Client: Which surface does this nanobody cover on its target, the c-di-GMP-binding flagellar brake protein YcgR from Marinobacter?

Target: MQVNAGIQITDSSGETFTGTCIDLSATGMQLLVDRPMEVGATLSTRMDSADAQVAALETECEVMRCQQQDDGYLLGVNITRLAQ

Starting nanobody: QVQLVETGGGLVQAGGSLRLSCAASGSNFVVIEMGWFRQAPGKEREFVATINWFNNNTYYADSVKGRFTISRDNGKNMVYLQMHSLKPEDTAIYYCAADLIVSGEPPEPDLYWGQGTQVTVSS

Consultant: It covers a largely hydrophobic patch of strands and loops, including the target's N-terminus. Numbering is sequential along each chain, with no antibody scheme. The structures and changes in binding described here are computed, not measured.

Client: What does N52->F do in CDR2, where the asparagine rests on target M1?

Consultant: It is predicted to boost binding and becomes the current lead. The ring adds target V3, L24 and M47, probably filling hydrophobic space that asparagine leaves open.

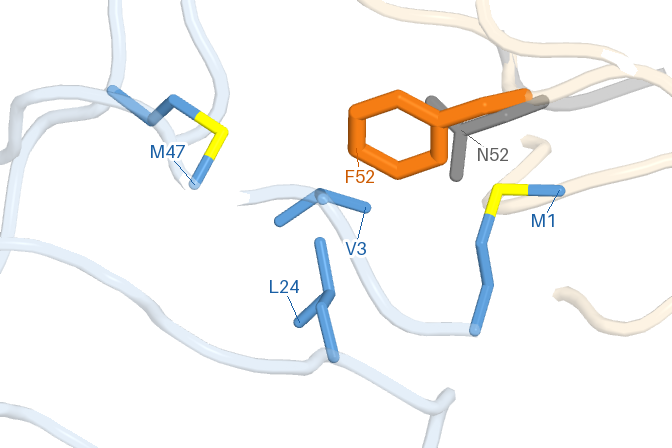
N52->F beside target M1, V3, L24 and M47, with old side chain gray, new orange and target blue. Here and below, any dashes link polar atoms that lie close in one sampled model; the text counts only contacts that most of the models share.

Client: And V30->S in CDR1? The valine touches target L82.

Consultant: That ranks lower. Serine still reaches L82, but likely offers it too little nonpolar surface.

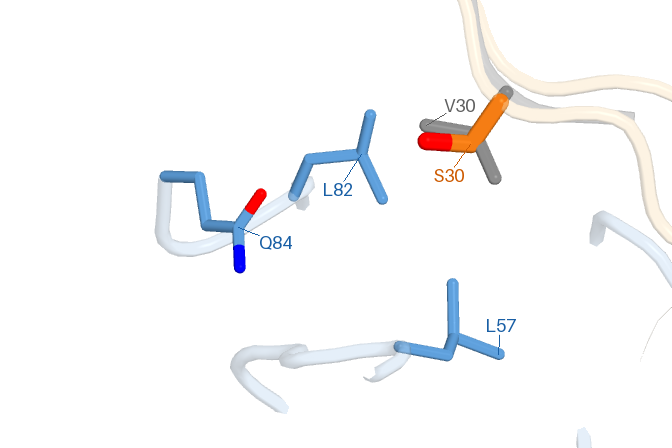
V30->S with target L57, L82 and Q84.

Client: CDR1's I32 sits against target L24, S25, A26 and L57. What about I32->L?

Consultant: The modelled interaction gets much weaker. Leucine keeps those partners, yet binder F52 loses target V3, L24 and M47. The different branching may unsettle that neighboring ring.

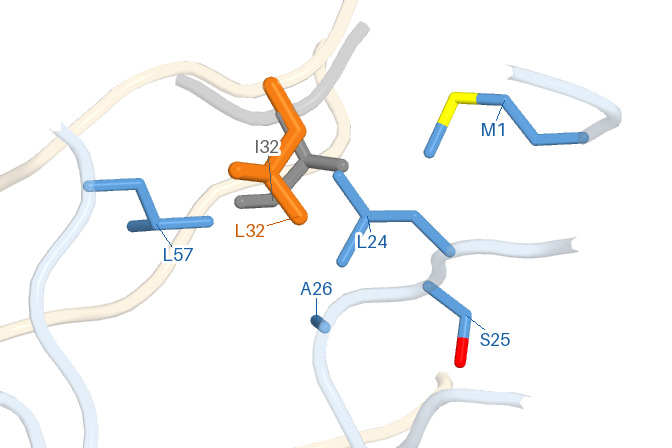
I32->L with target L24, S25, A26 and L57.

Client: In CDR3, D99 touches target A26 and hydrogen-bonds to its backbone. How does D99->G fare?

Consultant: It is a far poorer predicted binder. Glycine only grazes A26, and the missing hydrogen bond probably explains much of the drop.

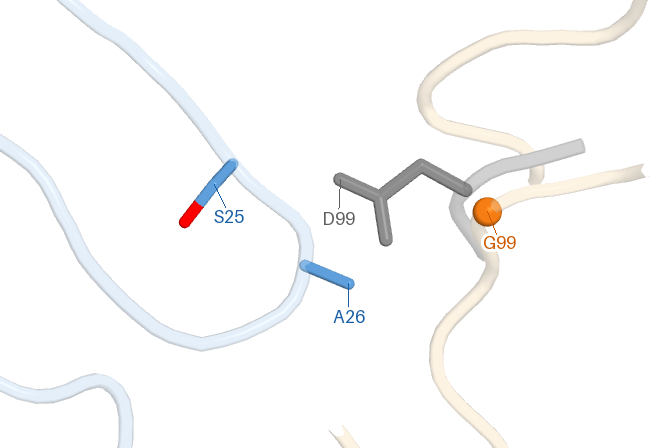
D99->G with target S25 and A26.

Client: The next round combines N28->S, F54->V and N57->I. N28 has no stable contact, F54 meets target S49, V54, L57 and the A50 backbone, and N57 hydrogen-bonds to target Q2's backbone.

Consultant: The trio ranks higher and is carried forward. Binder V54 touches target M47 and bonds backbone-first to S49, while binder I57 meets target V3 and S28 stays clear. Binder F47 and T50 gain target M1. Better nonpolar cover of the N-terminus may help, but no single mutation can be credited.

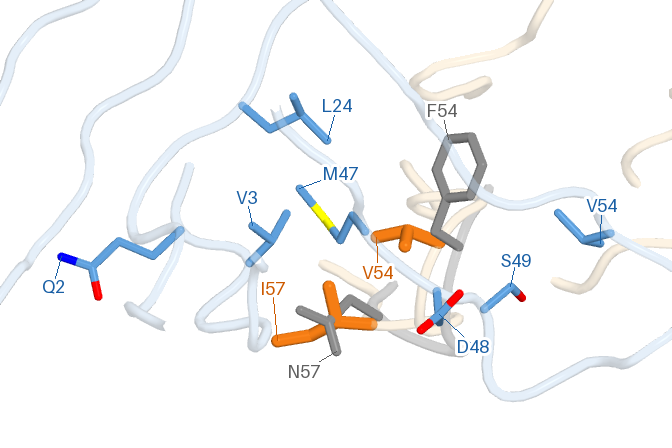
F54->V and N57->I with target Q2, V3, M47 and S49.

Client: What about I32->L, F52->M and V54->I together? I32 sits as before, F52 touches target M1 and V3, and V54 touches target M47 and S49.

Consultant: They are predicted to diminish binding sharply. M52 adds target Q2 and I54 adds target D48, but binder F47, T50 and I57 lose the N-terminus. I32->L, already costly alone, could account for the result.

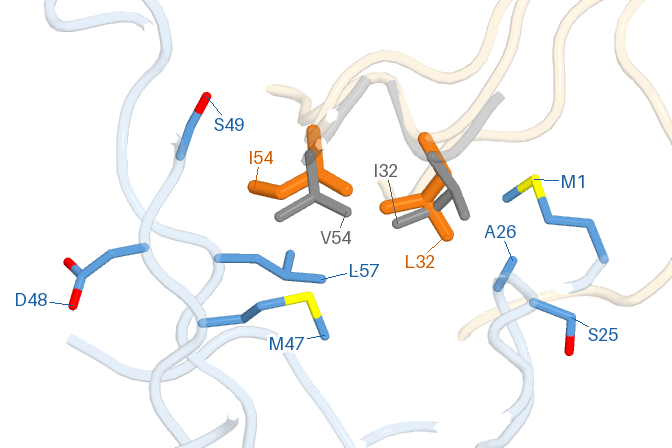
V54->I and I32->L with target S25, A26, M47 and S49.

Client: And I57->E, Y59->H and P107->G? I57 touches target V3, Y59 covers target M1 and Q2 with a hydrogen bond to Q2's backbone, and CDR3's P107 lies on target T27 and I79 to R81.

Consultant: This ranks far lower. E57 shifts to target M1, H59 has no lasting contact, and G107 keeps only a backbone hydrogen bond with target I79. Lost packing at both sites is a plausible cause.

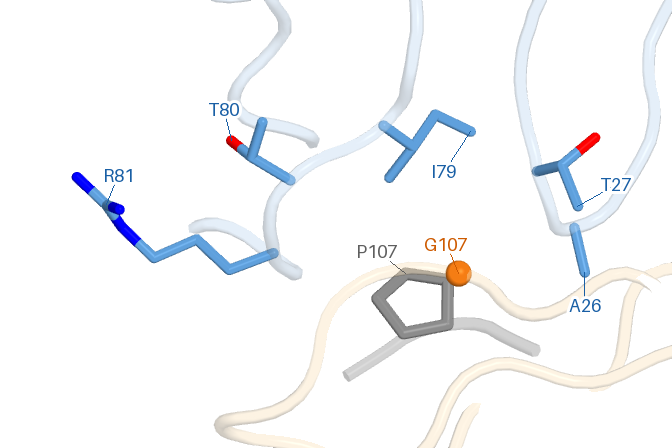
P107->G with target T27, I79, T80 and R81.

Client: What if Y59->S alone replaces that tyrosine on target M1 and Q2?

Consultant: The modelled interaction weakens. Serine retains M1 but loses Q2, apparently too short to make the hydrogen bond.

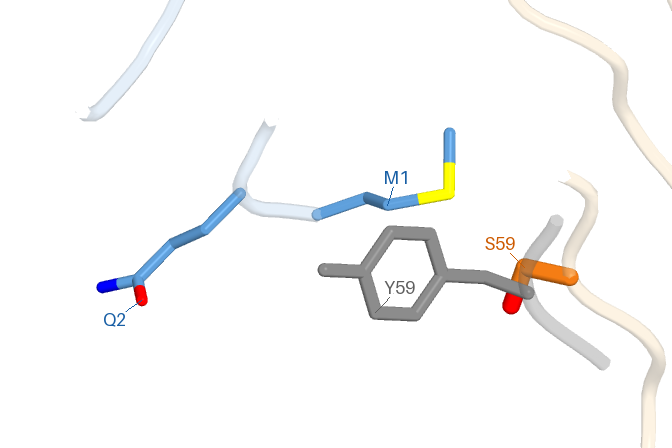
Y59->S with target M1 and Q2.

Client: CDR2's N55 hydrogen-bonds to target V3's backbone. What happens with N55->S?

Consultant: It is a better predicted binder and becomes the current lead. Serine merely brushes target V3 and A5, but binder F52 regains target L24, and binder V54 packs against target S49 and L57. Without asparagine, the loop may settle more closely.

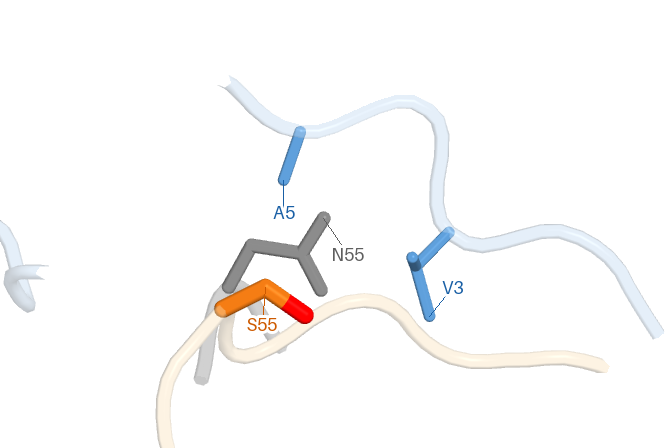
N55->S with target V3 and A5.

Client: How about V54->F, Y59->L and P107->V? V54 touches target M47, S49 and L57, Y59 holds target M1 and Q2, and P107 meets target T27, I79 and T80.

Consultant: Predicted binding diminishes greatly. F54 adds target L24 and V54, but L59 loses steady contact, V107 loses target T80, and binder P109 leaves target T27. The ring's gains seem unable to offset these losses.

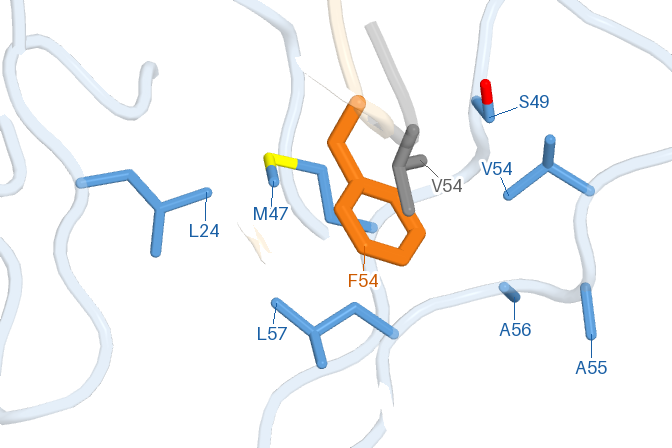
V54->F with target L24, M47, S49, V54 and L57.

Client: And V30->N, W53->Y and D99->T? V30 touches target L82, W53 skims target V54, and D99 bonds to target A26.

Consultant: The combination ranks far lower. Its placement on the target is too uncertain to read contacts from. Losing D99 is a suspect, given the glycine result.

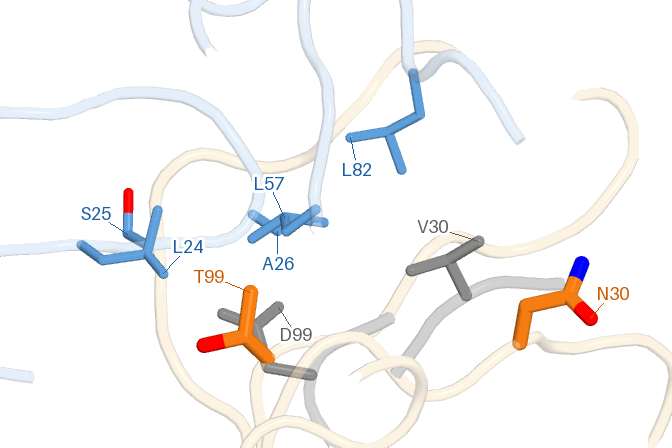
D99->T and V30->N with target A26 and L82.

Client: What of F52->V, L100->W and E108->N? F52 covers target M1, V3 and L24. In CDR3, L100 grazes target A26, and E108 grazes A26 and T27.

Consultant: The modelled interaction is much weaker. V52 no longer reaches target L24, while W100 and N108 remain peripheral. The lost ring may matter, though the mutations cannot be separated.

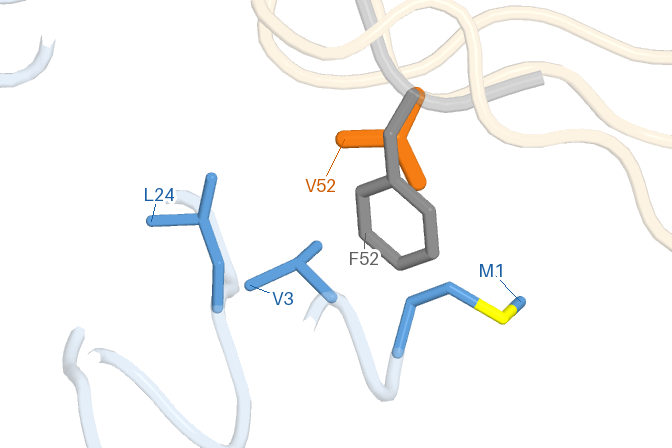
F52->V with target M1, V3 and L24.

Client: Next are I32->T, L100->V and E108->D. I32 occupies the site around target L24, and the other two only skim target A26 or T27.

Consultant: That is a far poorer predicted binder, with no reliable docking arrangement. A hydroxyl in I32's mostly nonpolar site could be responsible, but that is a guess.

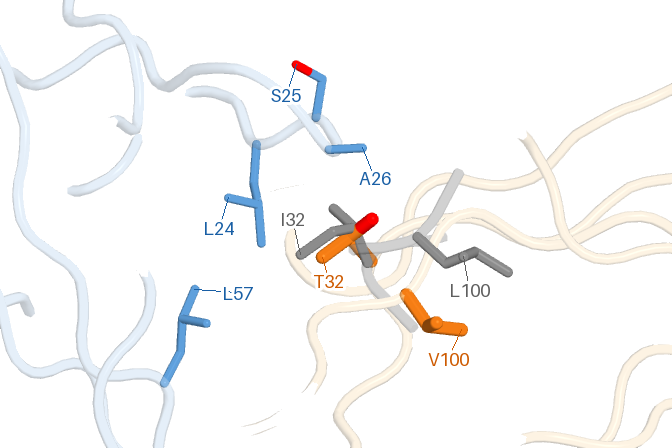
I32->T and L100->V with target L24, S25, A26 and L57.

Client: And V30->R, S55->L and E108->T? V30 touches target L82, S55 brushes target V3 and A5, and E108 brushes target A26 and T27.

Consultant: Together they are predicted to boost binding, and all enter the current lead. R30 keeps target L82, adds target A55 and L57, and hydrogen-bonds to the target backbone at A55 and A56. Binder L55 packs against target V3, A5 and M47, while T108 stays marginal. Both longer side chains plausibly contribute.

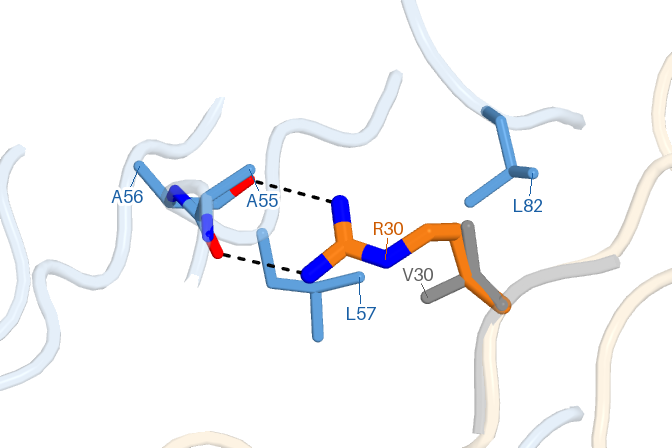
V30->R with target A55, A56, L57 and L82.

Client: What does I32->V do against target L24, S25, A26 and L57?

Consultant: It ranks about level, so isoleucine stays. Valine loses only L57. It shares isoleucine's nonpolar, beta-branched shape, which may explain why it is tolerated where leucine is not.

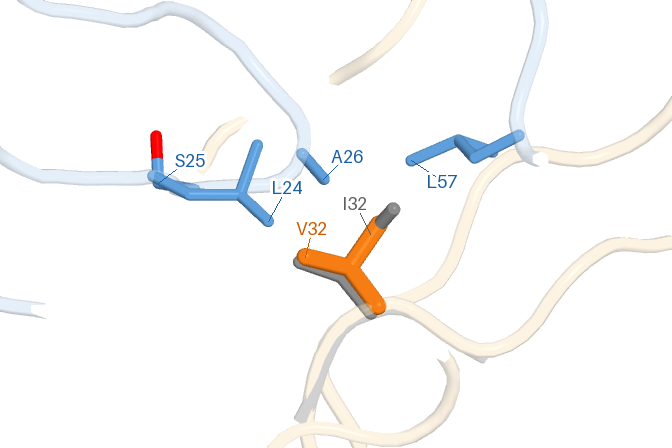
I32->V with target L24, S25, A26 and L57.

Client: And R30->I, replacing the arginine that spans target A55, A56, L57 and L82?

Consultant: The modelled interaction gets weaker. Isoleucine keeps only L82, suggesting that arginine's reach and hydrogen bonds add something in their own right.

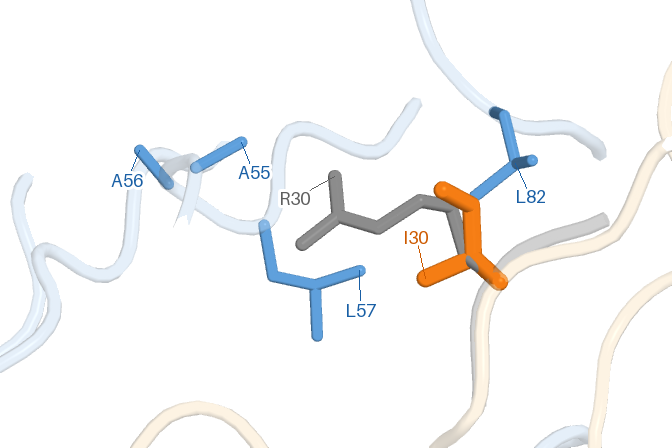
R30->I with target A55, A56, L57 and L82.

Client: Which design comes out best overall?

Consultant: The one carrying N28->S, V30->R, N52->F, F54->V, N55->L, N57->I and E108->T. It is a far better predicted binder than the start, with a confidently modelled interface.

Final nanobody: QVQLVETGGGLVQAGGSLRLSCAASGSSFRVIEMGWFRQAPGKEREFVATIFWVLNITYYADSVKGRFTISRDNGKNMVYLQMHSLKPEDTAIYYCAADLIVSGEPPTPDLYWGQGTQVTVSS

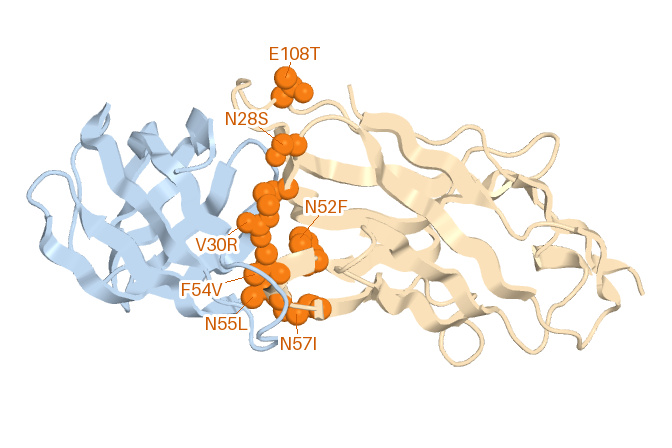
The final complex, with target pale blue, binder pale orange and changed side chains as orange spheres.

Client: So what does this target want from a binder?

Consultant: The predictions favor nonpolar CDR2 side chains over target M1, V3, A5 and M47: aromatic F52, supported by V54, L55 and I57, though those three arrive only in combinations. They favor isoleucine or valine at binder position 32, against target L24 to A26. They also favor binder R30, Y59 and D99, which hydrogen-bond to the target backbone at A55 and A56, Q2, and A26 respectively. Binder P107 on target I79 and T80, and binder R72's salt bridge to target D51, persist without being tested individually.

In the binder, the predictions argue against leucine at 32, glycine at 99, serine at 30 or 59, and asparagine at 55, despite its hydrogen bond.